Side-chain substitutions in a nanobody against MmcQ

The surface this nanobody covers on the bacterial protein MmcQ is mostly helical. Leucines, an isoleucine and an alanine form a nonpolar patch, accompanied by a glutamine, several acidic side chains and a pair of arginines.

Target sequence: MNQREMLLTYAAGQYGTSPEYLWKNFPSYAVLRHNNMRAKWYALIANVPKMKLGLKEAGNVEIANFKCIPELIGALRQDKNILPAYHMNKEHWITVVLDNNFPDDELCRLMEESYRLTE

Starting nanobody: QVQLQESGGGLVQPGGSLRLSCAASGFTGELIASRWVRQAPEKGLEWVSTILAFRGGKYYKDSVKGRFTVSRDNAKNTLYLQMNSLKPEDAAQYYCARVTYPRGGSKVKSYRGQGTQVTVSS

Residues are numbered sequentially along each chain, without an antibody numbering scheme. Every structure and every effect on binding here is a computed prediction, not a measurement. Each round makes one substitution in the running best, which at first is the starting nanobody.

1. Glu30, in the binder's CDR1, forms salt bridges with the target's Arg109 and Arg116. Would you call Glu30Gln a gain or a loss for binding? The prediction is a large loss. The variant cannot be placed on the target with confidence, so there are no new contacts to read. Glutamine has nearly the shape of glutamate but no charge, which suggests that the charge is what matters beside these arginines. Glu30 stays.

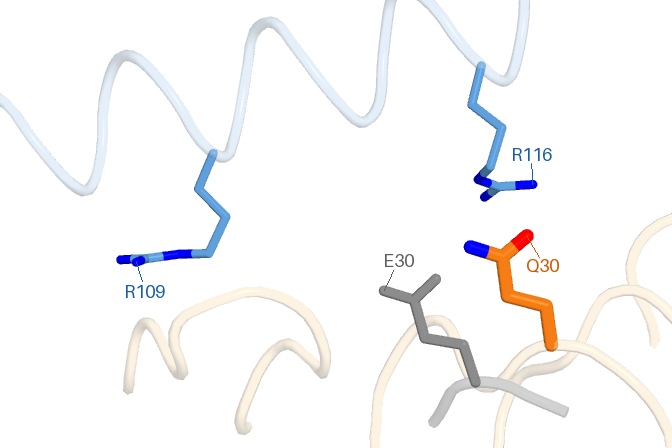
Glu30Gln beside target Arg109 and Arg116, with the old side chain in gray, the new one in orange and target residues in blue. The close-ups each come from a single predicted structure, whose polar contacts are dashed; the text goes by what most predictions agree on, which may be fewer bonds.

2. In CDR3, the binder's Ser110 makes a hydrogen bond to the target's Glu71. Is binding better after Ser110Lys, or not? Better, by the prediction, and the variant becomes the running best. Lysine lies against Glu71 and forms a salt bridge with it, while binder Arg35 loses its hydrogen bond to that residue's backbone. The charge pair and added packing probably outweigh that loss.

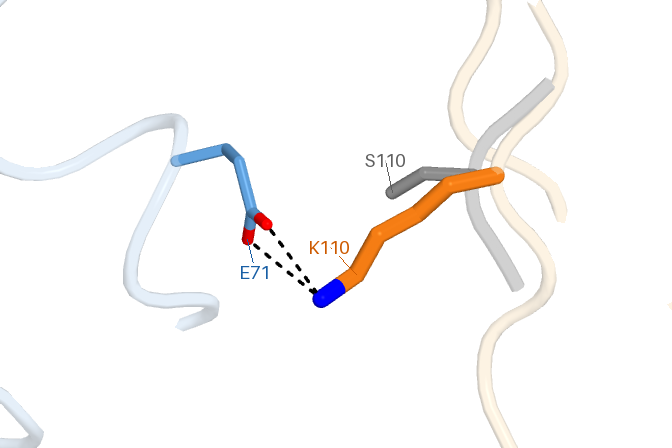
Ser110Lys with the target's Glu71.

3. Val99, also in the binder's CDR3, rests on target Ile69. If you rank Val99Ile against the running best, which binds more strongly? The variant is predicted to be far stronger, and it is carried forward. Isoleucine keeps Ile69 and reaches target Leu72, which binder Leu52 now touches too. One extra carbon seems to fill out the fit against the nonpolar patch.

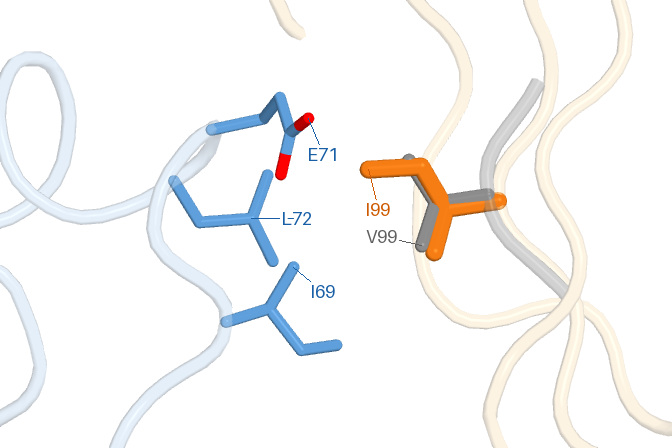
Val99Ile among target Ile69, Glu71 and Leu72.

4. The binder's Leu52, in CDR2, sits against target Leu72. Is Leu52Tyr an improvement over the running best? No, it is modelled as a long step backward, and leucine stays. Tyrosine touches target Leu72, Leu76 and Arg109, but the binder's Glu30, Arg35 and Phe54 lose contacts with the target's Arg109, Glu71 and Glu106, respectively. The larger ring probably makes room for itself at the expense of the surrounding interface.

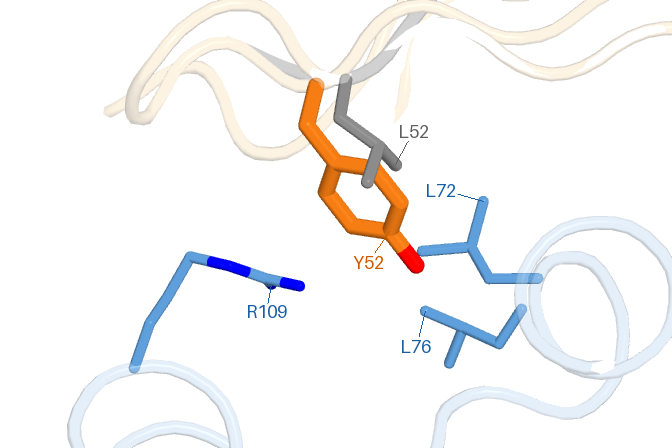
Leu52Tyr with target Leu72, Leu76 and Arg109.

5. Phe54, in the binder's CDR2, lies across target Asp105, Glu106 and Arg109. A colleague asks how Phe54Ser compares with the running best; what is your opinion? It is predicted to bind more poorly and is set aside. Serine only grazes Arg109, and salt bridges disappear between binder Glu30 and Arg109 and between binder Arg55 and Asp105. The ring may provide a broad surface against which these charged side chains settle.

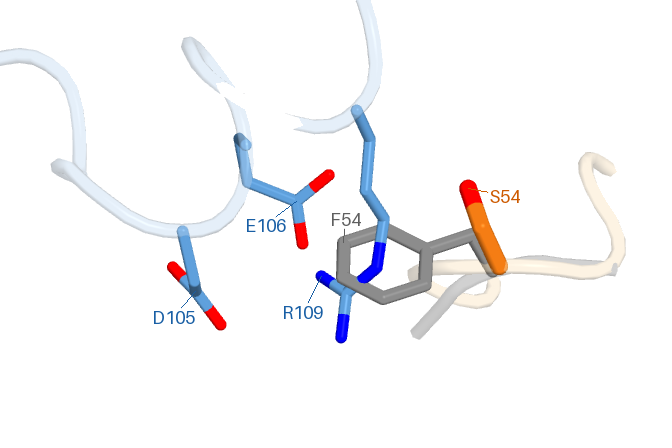
Phe54Ser with target Asp105, Glu106 and Arg109.

6. The binder's Tyr59, further along CDR2, covers target Ala75 and Gln78. What does Tyr59Thr do to binding strength? Predicted strength falls sharply, so tyrosine stays. Threonine meets target Gly74 and Ala75 but no longer Gln78. Elsewhere, binder Leu52 and Phe54 find new nonpolar contacts, while binder Trp47 leaves Ala75 and packing on target Asp105 is lost. The nanobody seems to settle differently without the ring to support it.

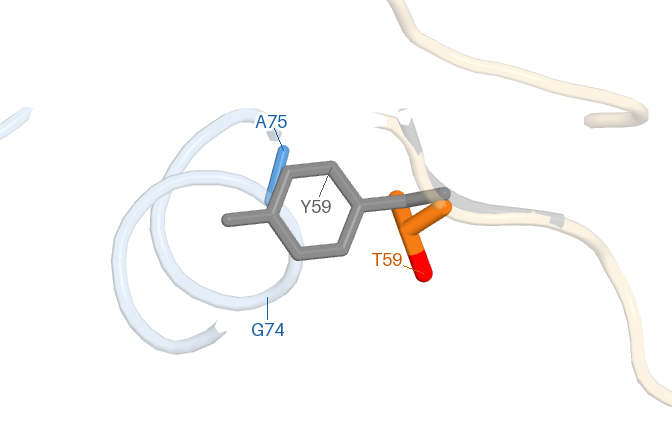
Tyr59Thr with target Gly74 and Ala75, the old binder laid onto the new pose.

7. The binder's Ile99 touches target Ile69 and Leu72. Is Ile99Leu a gain or a loss, in your view? Seemingly neither: the prediction is a wash, and isoleucine stays. Leucine keeps Leu72 and gives up Ile69, which binder Ile32 picks up. Reaching Leu72, as both isomers do and valine does not, may be what counts here.

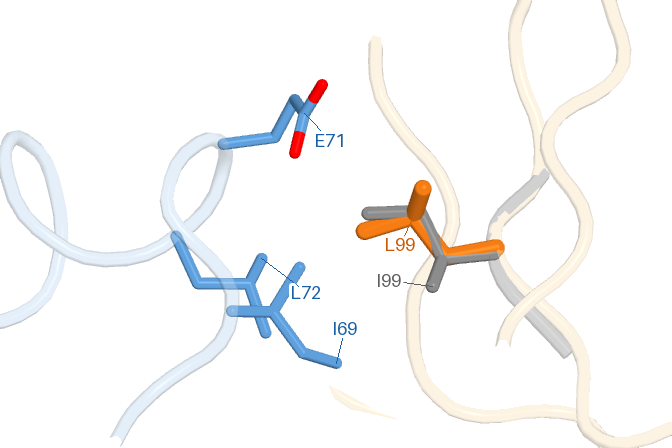
Ile99Leu among target Ile69, Glu71 and Leu72.

8. Thr50, in the binder's CDR2, makes only glancing contact with target Leu72 and Ala75. Does Thr50Phe make binding better, or not? It does not; predicted binding is far worse, and threonine remains. No reliable arrangement of the complex emerges, so contacts cannot explain the result. One plausible reading is that the space here is too small for a phenyl ring.

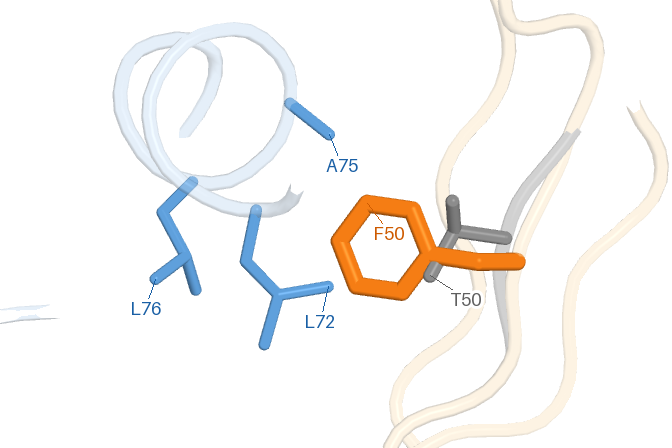
Thr50Phe with target Leu72, Ala75 and Leu76.

9. Gly57, in the binder's CDR2, has no lasting contact with the target. Which binds more strongly, Gly57Lys or the running best? The variant appears stronger in the prediction and takes over as the running best. Lysine forms salt bridges with target Asp79 and Glu106 and also lies against the latter. A long, positive side chain likely helps by reaching acidic groups that glycine cannot.

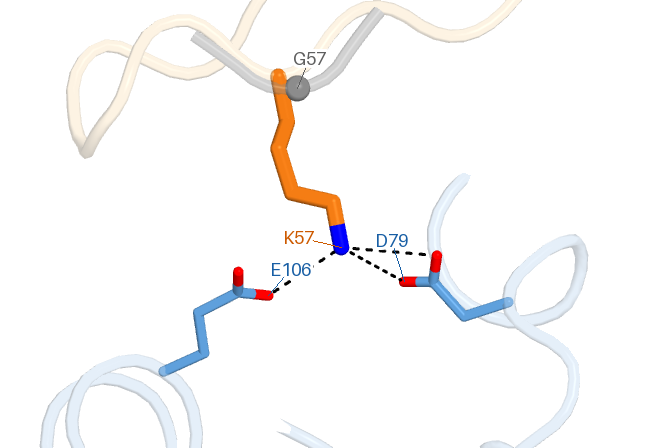
Gly57Lys with target Asp79 and Glu106.

10. The binder's Phe54 still spans target Asp105, Glu106 and Arg109. Does Phe54Tyr improve on the running best? No, it is computed to be on par, and phenylalanine is kept. Tyrosine lies on Glu106 and Arg109 and makes a hydrogen bond to Asp105. The shared ring probably does the work, while the new bond may only repay the cost of taking the hydroxyl out of water.

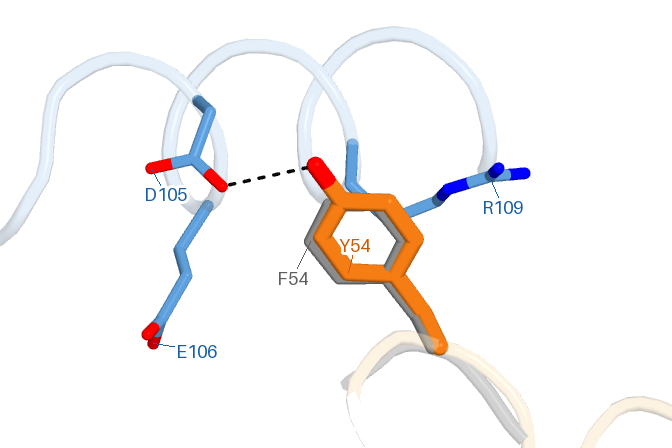
Phe54Tyr with target Asp105, Glu106 and Arg109.

11. The binder's Thr50 just brushes target Leu72 and Ala75. If colleagues disagree over whether Thr50Ile helps or hurts, whose side do you take? Neither side wins, since predicted binding is comparable, and threonine stays. Isoleucine settles on Leu72 and binder Arg55 gains a salt bridge to target Glu106, but binder Lys57 and Tyr59 lose packing on target Glu106 and Gln78, respectively. These changes may cancel at a position that seems to admit a compact branched residue more readily than a ring.

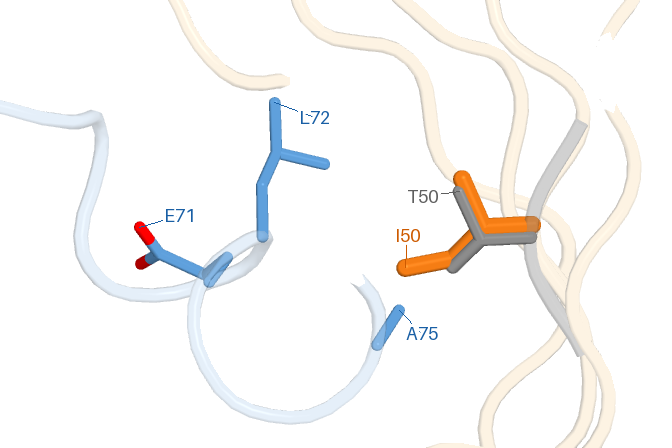
Thr50Ile with target Glu71, Leu72 and Ala75.

12. The binder's Glu30 pairs with target Arg109 and Arg116. What is the impact of Glu30Asp? Modelled binding strength is about the same, and glutamate is retained. The shorter aspartate bridges only to Arg116. Binder Tyr101 gains a hydrogen bond to the backbone of target Leu117, and binder Leu52 leaves target Leu72. Set beside Glu30Gln, this suggests that a negative charge near Arg116 matters more than reaching Arg109.

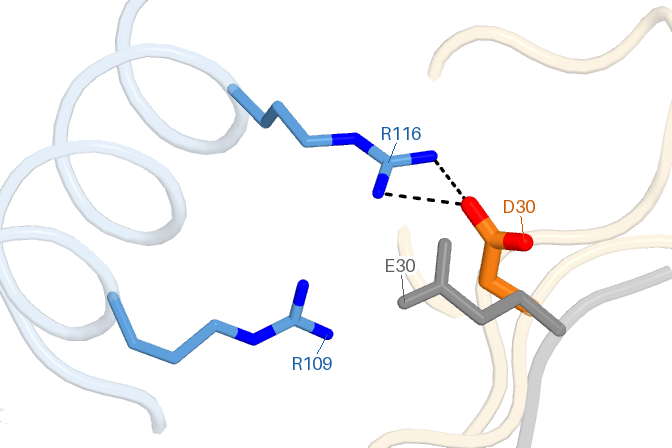
Glu30Asp beside target Arg109 and Arg116.

13. Tyr101, in the binder's CDR3, leans on target Arg116. Would you expect a gain or a loss from Tyr101Arg? The prediction shows neither, so tyrosine stays. Arginine still lies against Arg116 and adds a salt bridge to target Glu113, with a few packing changes elsewhere. It also brings its positive charge close to that of Arg116, and the repulsion plausibly offsets the attraction.

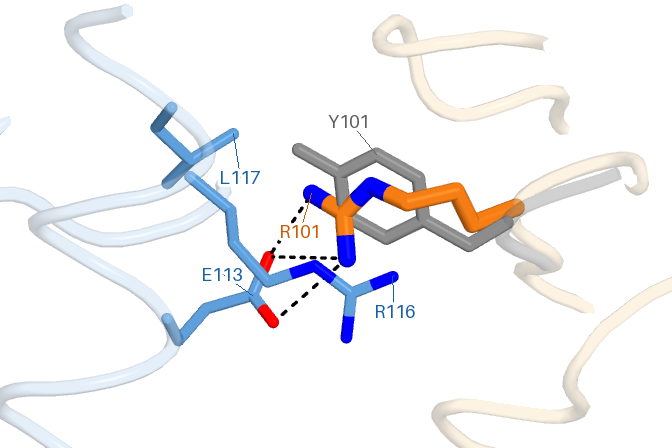
Tyr101Arg with target Glu113, Arg116 and Leu117.

14. Return to the binder's Phe54, resting on target Asp105, Glu106 and Arg109. Is binding better with Phe54Pro, or not? No, it is predicted to be far worse, and the variant is dropped. Proline holds no consistent contact with the target. Binder Arg55 and Lys57 lose packing, and binder Glu30 loses Arg109 and sits near the like charge of target Glu113. Beyond removing the aromatic surface, proline may distort CDR2 by restricting its backbone.

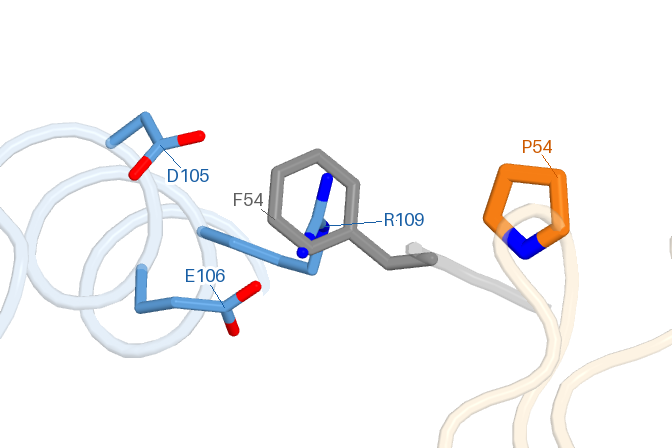
Phe54Pro with target Asp105, Glu106 and Arg109.

15. Phe54Thr puts a small branched residue where the binder's ring meets target Asp105, Glu106 and Arg109. Which ranks higher, this variant or the running best? The running best is expected to bind more strongly and keeps its place. Threonine touches only Arg109, binder Glu30 loses its bridge to that arginine, and binder Lys57 no longer lies against Glu106. Like serine, threonine is probably too small to cover this stretch of helix.

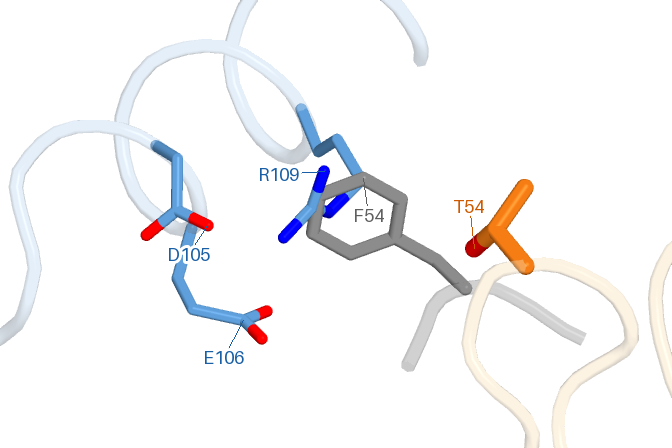
Phe54Thr with target Asp105, Glu106 and Arg109.

16. Ala33, in the binder's CDR1, nestles against target Leu72. Is Ala33Asp an improvement? No, it is a predicted step backward, and alanine stays. Aspartate still touches Leu72, but binder Leu52 and Ile99 both lose hold of it. A carboxylate is costly to bury beside a leucine, and it likely disturbs the nonpolar cluster there.

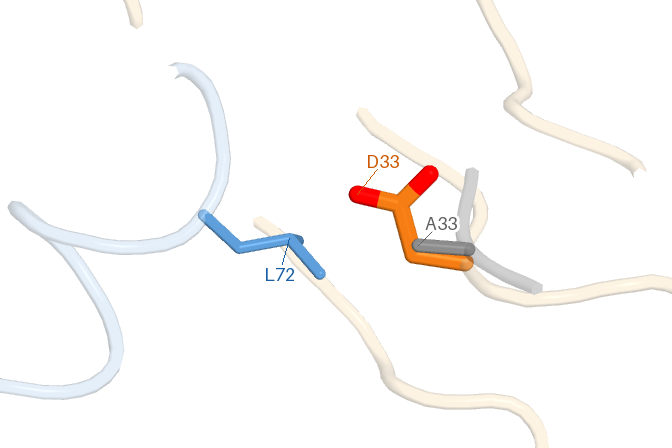
Ala33Asp with the target's Leu72.

17. Phe54Asp places a negative charge where the binder's ring contacts target Asp105, Glu106 and Arg109. What would you tell a colleague who asks whether it binds more strongly or more poorly? More poorly, by the prediction, so phenylalanine remains. Aspartate touches Arg109 and forms a salt bridge with it, but binder Glu30 loses its own. Binder Arg55 shifts its packing from Asp105 to the like-charged Arg109, and binder Lys57 loses packing on Glu106. A charge pair apparently cannot replace the ring's broad coverage.

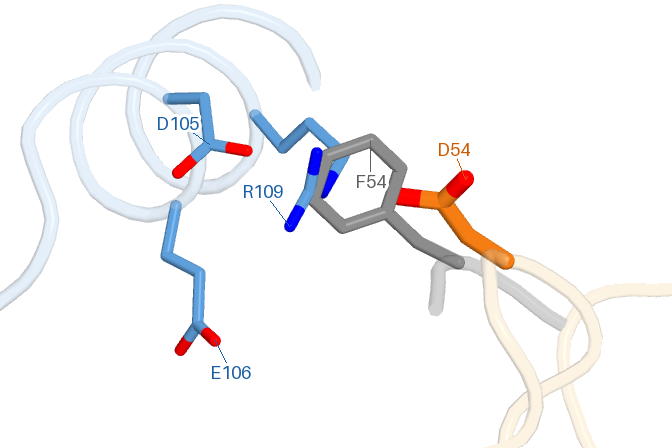
Phe54Asp with target Asp105, Glu106 and Arg109.

The best design overall is Gly57Lys+Val99Ile+Ser110Lys. It is predicted to bind far better than the starting nanobody, and its interface is modelled with confidence.

Final sequence: QVQLQESGGGLVQPGGSLRLSCAASGFTGELIASRWVRQAPEKGLEWVSTILAFRGKKYYKDSVKGRFTVSRDNAKNTLYLQMNSLKPEDAAQYYCARITYPRGGSKVKKYRGQGTQVTVSS

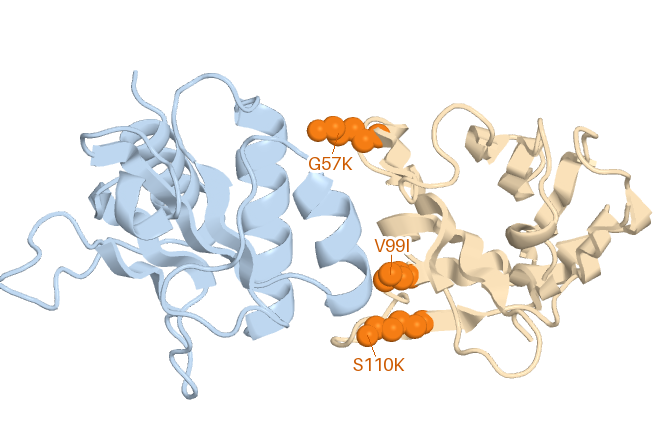
The whole final complex, with the target in pale blue, the binder in pale orange and the side chains of Gly57Lys+Val99Ile+Ser110Lys as orange spheres.

What, then, does this target want from a binder? On its nonpolar patch, the predictions favor closely fitted side chains: isoleucine or leucine at binder position 99 to reach target Leu72, with binder Ala33 and Leu52 alongside and threonine or isoleucine at position 50. They favor aromatic rings at binder position 54, as phenylalanine or tyrosine across target Asp105, Glu106 and Arg109, and at position 59, as tyrosine over target Ala75 and Gln78. The binder's Arg35, Trp47, Arg55, Tyr60 and Val108 also make contact, though no round tests them.

Among the charged residues, the predictions favor complementary partners: binder Lys57 for target Asp79 and Glu106, binder Lys110 for target Glu71, and an acid at binder position 30 for target Arg116. Binder position 101 accepts tyrosine or arginine. The predictions argue against neutralizing position 30, placing an acid at 33, crowding 50 or 52 with an aromatic ring, and trading the rings at 54 or 59 for small residues, especially proline at 54.